# Mutating a nanobody against a Bacteroidota toxin

The target, a Bacteroidota toxin or one domain of it: MAKVILRQEAIDDLNDIWDYTFEKWSEKQADRYYLTLKFACMQIGENPELGKQYDGINSNLLGLRTGKHIIFYQQIAEDEIEIIRILHERMDLKNRIDE

The starting nanobody: QVQLVESGGGLVQAGDSLRVSCAGSGFEFSRYQMGWFRQAPGKEREFVASIIGYFFANYADSVRGRFTISRDNAESMMYLQMNSLKPEDTAVYYCAASRRQLLFGTSPEDYDYWGQGTQVTVSS

This is the structural model for those sequences.
Amino acid sequence: MAKVILRQEAIDDLNDIWDYTFEKWSEKQADRYYLTLKFACMQIGENPELGKQYDGINSNLLGLRTGKHIIFYQQIAEDEIEIIRILHERMDLKNRIDE
Amino acid sequence: QVQLVESGGGLVQAGDSLRVSCAGSGFEFSRYQMGWFRQAPGKEREFVASIIGYFFANYADSVRGRFTISRDNAESMMYLQMNSLKPEDTAVYYCAASRRQLLFGTSPEDYDYWGQGTQVTVSS
Repeated sequence: MAKVILRQEAIDDLNDIWDYTFEKWSEKQADRYYLTLKFACMQIGENPELGKQYDGINSNLLGLRTGKHIIFYQQIAEDEIEIIRILHERMDLKNRIDE
Repeated sequence: QVQLVESGGGLVQAGDSLRVSCAGSGFEFSRYQMGWFRQAPGKEREFVASIIGYFFANYADSVRGRFTISRDNAESMMYLQMNSLKPEDTAVYYCAASRRQLLFGTSPEDYDYWGQGTQVTVSS
């Protein structure tokens, strides 16, 4: 299992997703969806090749679709994965990843 | 300079609850992974719990379901709520902080800064 490092922007994305889901639906739904995203990050650590390449943005960038979001990550060392962003599938992904 | 100061330790009976706290200063608290470790006499320092952001918590199997880690970034505080305490929980509890935020930061080597520790003693 690779070490899974979360970039601060990805942590901020997760907090925003929780807040949005809480206000739209409920605390229970926000917690449940947050755990789904956490589990997906764990799966990326177990199998870094799980996501698809997003060549239009960066040839080394992978994305794993989970629910309504894509977890963007890249391998930064032999045993280290960095979660870059967690963005809604309908966002302008190229511009958001540059942040 | 980075400082971590634990408080709230003490002597309690088996089955009791206790909350220990960690005050952080000298760094941007919200951007650090925080963790709790403990060390009993004659044993190596072992992982207890860690947290990234408000919600990404991990627990050692021995404390899962009994201990809850949390943080208050506005006050630069981290907490460990310890319920259903057992004599084997007796240890010095250490607060730790890391610049890198690892999903499973469970090794002492993952952490850059350490507090002085607070003693928790659980009698039978």

All structures and binding effects described here were computed, and none was measured. Residues are numbered sequentially along each chain, without an antibody numbering scheme.

The site had a strand region and a helical face. The binder's CDR3 loop paired its backbone with the target's Val4 and Leu6, and formed salt bridges to the target's Lys3 and Glu80. CDR2 lay against the helices around the target's Ile11, Leu14, Trp18, Tyr34 and Lys38. Each trial mutated the best design so far, called the incumbent, and was compared with it.

## Trial 1: Positions 100 and 101

Aspartate in place of Arg100 and serine in place of Gln101, both in CDR3, likely made the nanobody a looser binder than the incumbent.

Arg100 had packed on the target's Ile5 and formed a salt bridge with its Glu80. Aspartate, short and of the same charge as glutamate, held no steady contact. Ser101 kept the backbone hydrogen bond to the target's Leu6 but lost glutamine's hydrogen bond to Gln8 and its packing on Ile11. The binder's Asp110 also lost its salt bridge. Either mutation could have been responsible, and both were dropped.

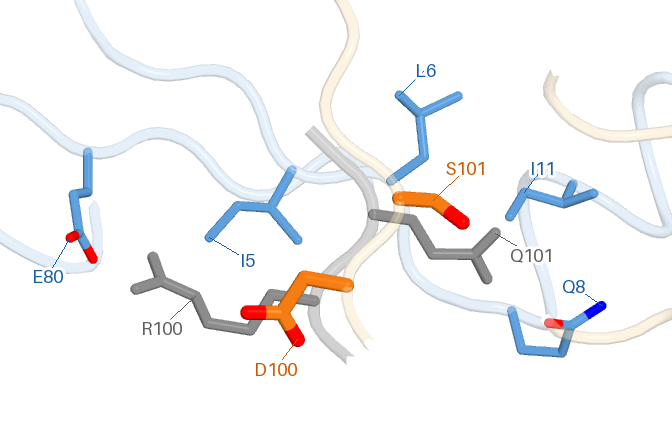
Asp100 and Ser101 (orange) replace arginine and glutamine (gray) near the target's Ile5, Leu6, Gln8, Ile11 and Glu80 (blue). Dashes in these pictures mark polar contacts in a single prediction; the text counts only contacts that most of the models share.

## Trial 2: Positions 52 and 56

With glutamate in place of Ile52 and valine in place of Phe56, both in CDR2, the variant was predicted to perform far worse than the incumbent.

Glu52 traded packing on the target's Ile11 for a salt bridge with its Lys38. Val56 touched only the target's Tyr34, whereas phenylalanine had also reached Leu6, Leu14 and Lys38. Hydrogen bonds from the binder's Ala57 and Gln101 disappeared too. The new charge pair apparently could not repay these losses, and neither mutation was kept.

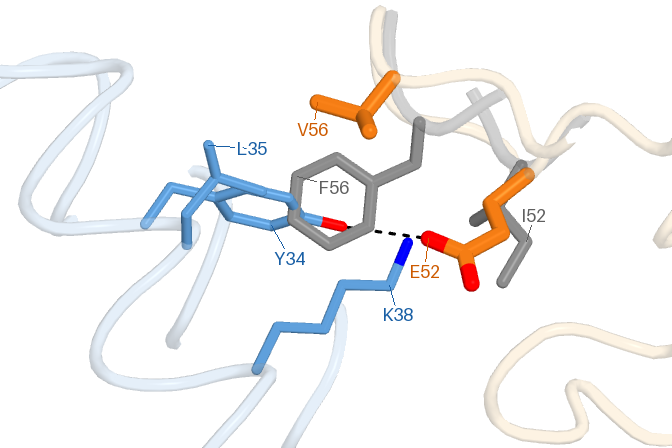
Glu52 and Val56 near the target's Tyr34, Leu35 and Lys38, with the old binder laid onto the new pose.

## Trial 3: Position 102

Benchmarked against the incumbent, the variant with isoleucine in place of Leu102 ranked about equally for predicted binding.

In CDR3, leucine had packed on the target's Lys3 and Ile5, while its isomer kept only Lys3. Packing elsewhere shifted in both directions. Similar size and hydrophobicity probably made the exchange tolerable, and Leu102 stayed.

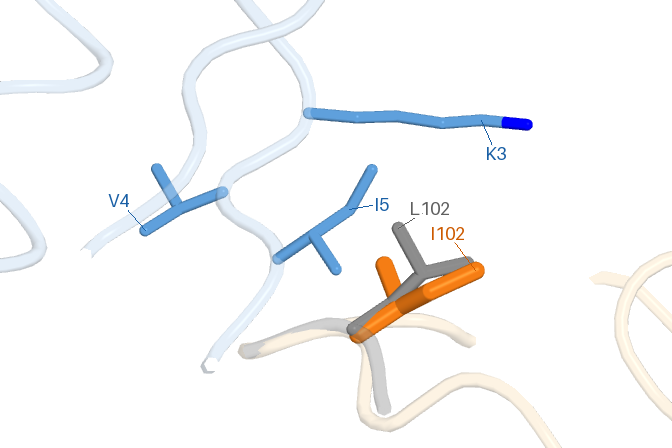
Isoleucine in place of Leu102, with the target's Lys3, Val4 and Ile5.

## Trial 4: Position 55

Isoleucine in place of Phe55, in CDR2, likely made the binder tighter.

Phenylalanine had packed on the target's Trp18 and Tyr34, and isoleucine retained only Trp18. The binder's Ile52 moved from the target's Ile11 to Leu6, a residue that the binder's Phe56 no longer touched. These contacts did not explain the gain, although a smaller side chain may have let the loop settle more comfortably. The variant became the incumbent.

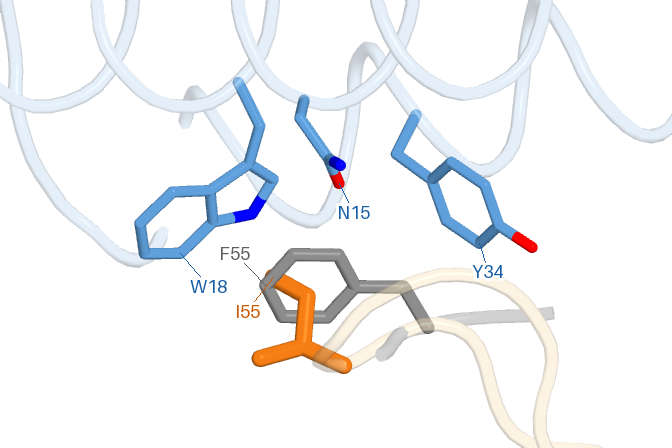
Isoleucine in place of Phe55, with the target's Asn15, Trp18 and Tyr34.

## Trial 5: Position 56

With isoleucine in place of Phe56, the variant performed better than the incumbent in the prediction.

Phenylalanine had by then spread across the target's Leu14, Asn15, Trp18 and Tyr34. Isoleucine kept Leu14 and Tyr34. The binder's Ile55 gained a backbone hydrogen bond to that tyrosine, and its Ile52 returned to the target's Ile11. A compact side chain may have seated CDR2 better while still reaching the target's Leu14, which valine had missed in trial 2. Ile56 was carried forward.

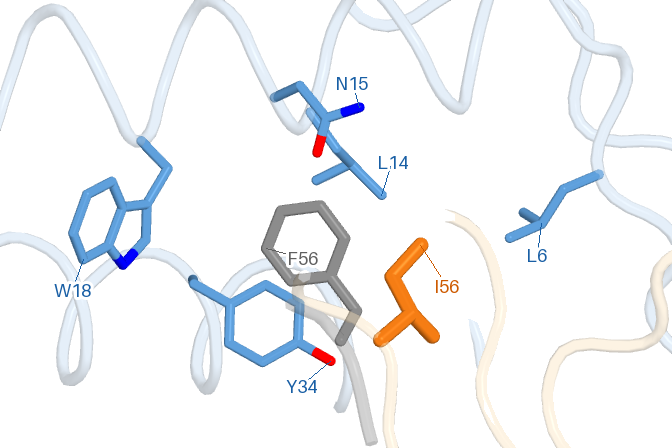
Isoleucine in place of Phe56, with the target's Leu14, Asn15, Trp18 and Tyr34.

## Trial 6: Position 56

The variant with tyrosine in place of Ile56 ranked below the incumbent for predicted binding.

Tyrosine packed on the target's Trp18 and Tyr34 and made hydrogen bonds to Trp18 and the backbone of Ala30. However, it gave up the target's Leu14, and the binder's Ile55 lost its backbone hydrogen bond. As with phenylalanine, a ring seemed to fit less well than isoleucine, despite the added polar contacts. Ile56 remained.

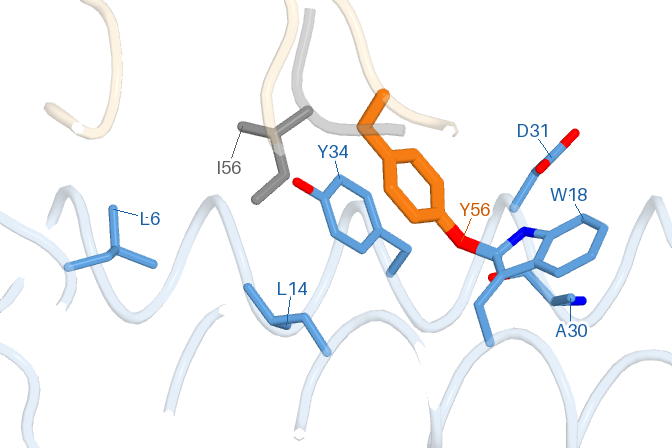
Tyrosine in place of Ile56, with the target's Leu14, Trp18, Ala30 and Tyr34.

## Trial 7: Positions 100 and 104

Tyrosine in place of Arg100 and leucine in place of Phe104 likely loosened binding.

Neither new CDR3 side chain held a steady contact. Uncharged tyrosine could not replace the salt bridge to the target's Glu80, and it lost Ile5 as well. Leucine gave up phenylalanine's packing on the target's Lys38 and Met42. This trial alone could not apportion the cost, and both mutations were discarded.

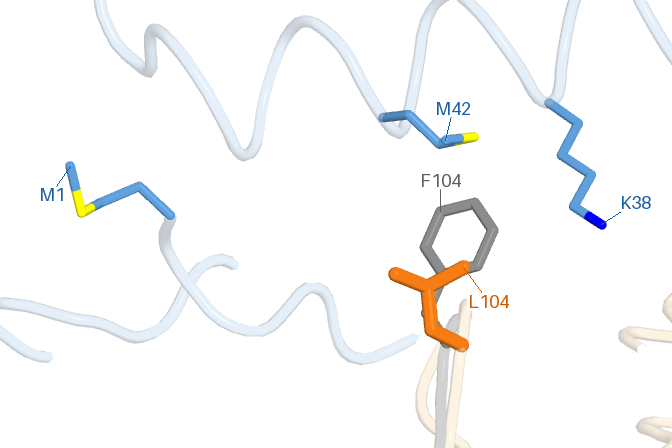
Leucine in place of Phe104, with the target's Met1, Lys38 and Met42.

## Trial 8: Positions 100 and 102

With tryptophan in place of Arg100 and alanine in place of Leu102, the modelled variant performed far worse than the incumbent.

It could not be placed reliably on the target, so no new contacts could be read. The original side chains had both packed on the target's Ile5, with arginine also engaging Glu80 and leucine Lys3. Losing a charge and a hydrophobic support together may have undermined the hold on the strand. The incumbent stood.

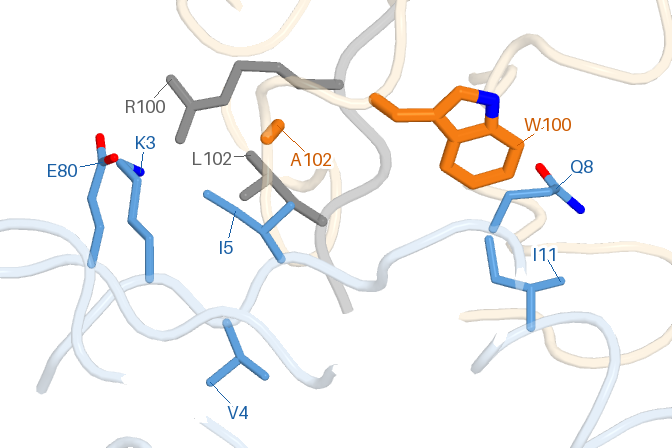
Trp100 and Ala102, laid onto the earlier design's pose, near the target's Lys3, Ile5 and Glu80.

## Trial 9: Position 52

Against the incumbent, the variant with tyrosine in place of Ile52 ranked far lower for predicted binding.

Tyrosine kept the target's Ile11 and added Leu6, while the binder's Tyr54 gained contacts with the target's Asn15 and Asp19. Yet the binder's Ile55 lost both its packing and its hydrogen bond with the target's Tyr34. The larger side chain probably displaced CDR2, so that extra contacts came with a poorer fit. Ile52 was retained.

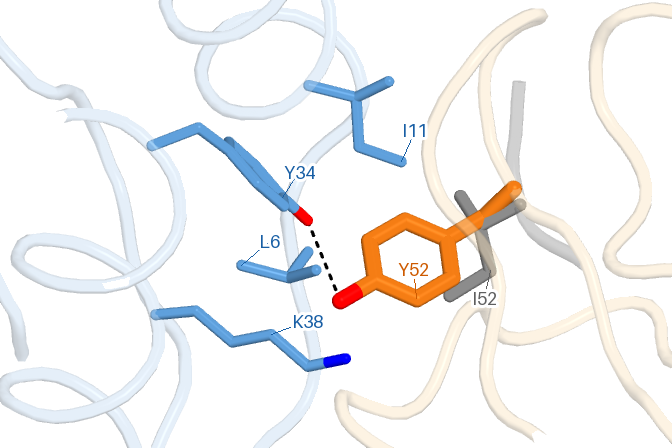
Tyrosine in place of Ile52, with the target's Leu6, Ile11, Tyr34 and Lys38.

## Trial 10: Position 104

Tyrosine in place of Phe104 likely left the binder neither tighter nor looser.

Both rings packed on the target's Lys38 and Met42. The added hydroxyl found no steady partner and apparently cost little. Phe104 stayed.

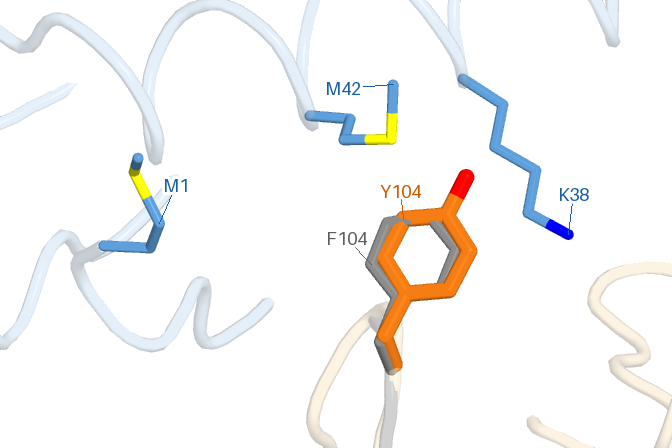
Tyrosine in place of Phe104, with the target's Met1, Lys38 and Met42.

## Trial 11: Positions 54 and 57

With arginine in place of Tyr54 and threonine in place of Ala57, both in CDR2, the variant was predicted to outperform the incumbent.

Tyr54 had made no steady contact, whereas the long, positively charged arginine formed a salt bridge with the target's Asp19. Thr57 preserved alanine's backbone hydrogen bond to the target's Lys38. The binder's Ile55 lost its hydrogen bond to the target's Tyr34, so that bond was evidently dispensable. The salt bridge was a plausible source of the gain, but the mutations came together, and both entered the new incumbent.

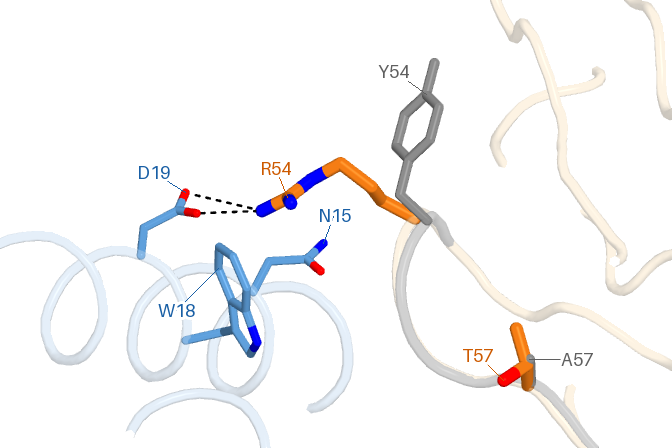
Arg54 and Thr57 in place of tyrosine and alanine, with the target's Asn15, Trp18 and Asp19.

## Trial 12: Positions 104 and 109

The variant with leucine in place of Phe104 and serine in place of Glu109 ranked about level with the incumbent for predicted binding.

Leucine kept the target's Met42 but lost Met1 and Lys38, while the binder's Leu103 picked up Met42, perhaps in compensation. Position 109, also in CDR3, had no steady contact before or after. Neither mutation was adopted.

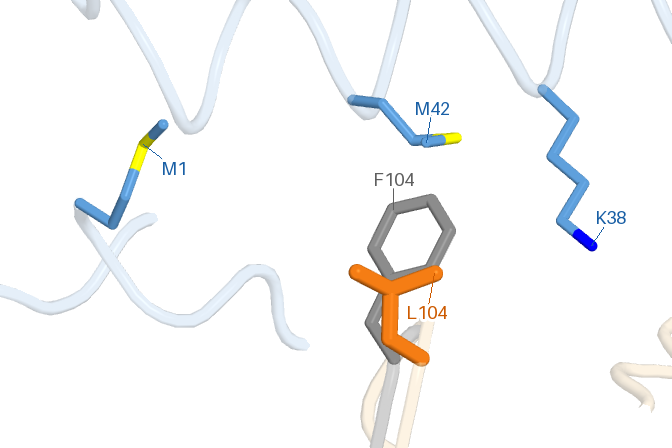
Leucine in place of Phe104, near the target's Met1, Lys38 and Met42.

## Trial 13: Position 54

Serine in place of Arg54 likely made the binder looser.

Short and neutral, serine lost the salt bridge to the target's Asp19 and only grazed its Asn15. Because Thr57 was unchanged, this trial isolated the arginine's value and supported its role in the gain of trial 11. Arg54 stayed.

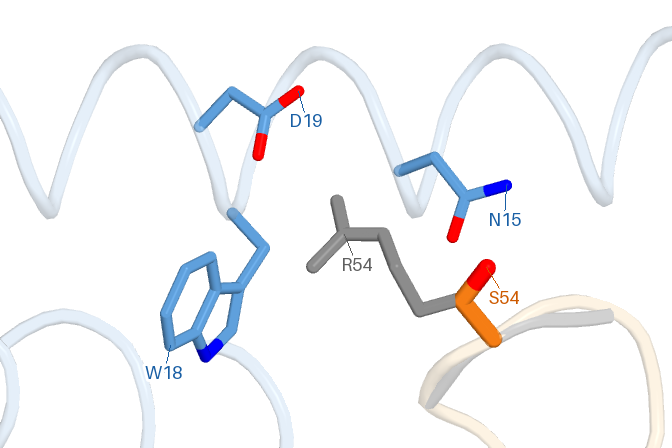
Serine in place of Arg54, with the target's Asn15, Trp18 and Asp19.

## Trial 14: Position 57

With isoleucine in place of Thr57, the variant performed on par with the incumbent in the prediction.

The hydrogen bond to the target's Lys38 persisted. Alanine, threonine and isoleucine all made it through the backbone, which probably explained why the side chain mattered little. Thr57 remained.

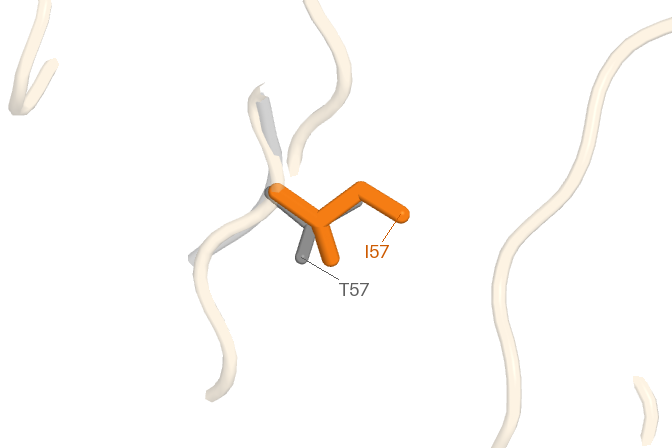
Isoleucine in place of Thr57, with no target residue close enough to be drawn.

## Trial 15: Position 104

Benchmarked against the incumbent, the variant with only leucine in place of Phe104 ranked about equally for predicted binding.

As in trial 12, leucine kept just the target's Met42, which the binder's Leu103 also gained. A ring was therefore unnecessary here. This pointed to the loss of Arg100 as the likelier cost in trial 7, although that trial had used an earlier incumbent. Phe104 was kept.

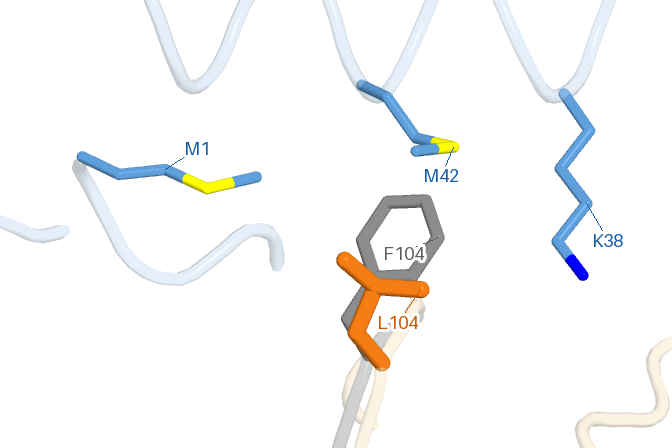
Leucine in place of Phe104, beside the target's Met1, Lys38 and Met42.

## Trial 16: Position 33

Alanine in place of Gln33, in CDR1, likely left binding about the same.

Neither side chain touched the target steadily, which probably accounted for the tolerance. Elsewhere, the binder's Ile55 regained its hydrogen bond to the target's Tyr34, and its Arg100 lost packing on the target's Ile5. The incumbent was unchanged.

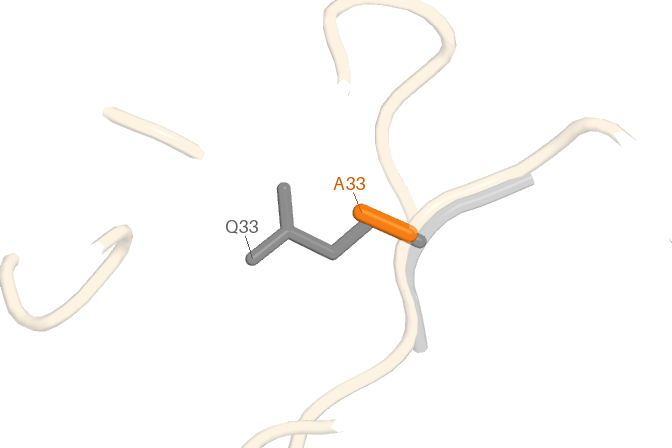
Alanine in place of Gln33, with no target residue close enough to be drawn.

## The final design

The best design came from trial 11: QVQLVESGGGLVQAGDSLRVSCAGSGFEFSRYQMGWFRQAPGKEREFVASIIGRIITNYADSVRGRFTISRDNAESMMYLQMNSLKPEDTAVYYCAASRRQLLFGTSPEDYDYWGQGTQVTVSS

It carried Arg54, Ile55, Ile56 and Thr57, all in CDR2. It ranked far above the start for predicted binding, and its interface was modelled with confidence.

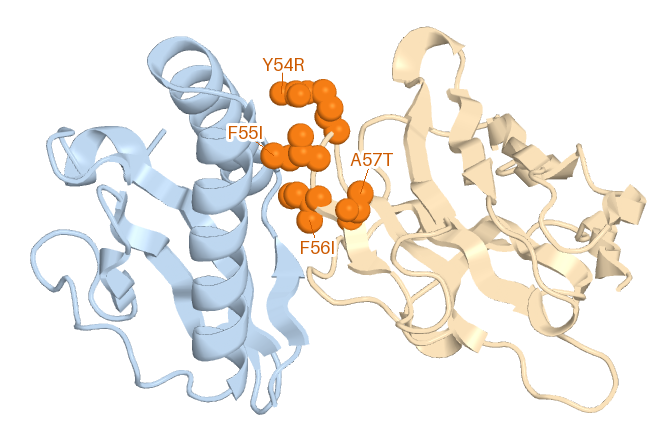
The final complex, with the target in pale blue, the binder in pale orange and the side chains that differ from the start as orange spheres.

## What this target wants from a binder

On the helical face, the predictions favored compact hydrophobic side chains: Ile52 against the target's Ile11, Ile55 against its Trp18 and Tyr34, and Ile56 against its Ile11 and Leu14. They also favored a long, positive side chain at 54, opposite the target's Asp19.

Along the strand, the best models kept backbone hydrogen bonds from Gln101 and Leu103 to the target's Leu6 and Val4. Leu103 also packed on the target's Cys41, while Arg100 and Asp110 paired with its Glu80 and Lys3. Leu103 and Asp110 were never mutated, so their importance was inferred from contacts alone. Position 102 accepted leucine or isoleucine, and 104 accepted phenylalanine, tyrosine or leucine. Positions 33, 57 and 109 tolerated the changes tried.

The predictions disfavored aromatic rings at 52, 55 and 56, serine at 54, and glutamate at 52 combined with valine at 56. Every variant lacking Arg100 also fell behind, though each carried a second mutation. Added contacts were no guarantee of better predicted binding, particularly when they seemed to disturb the fit of CDR2.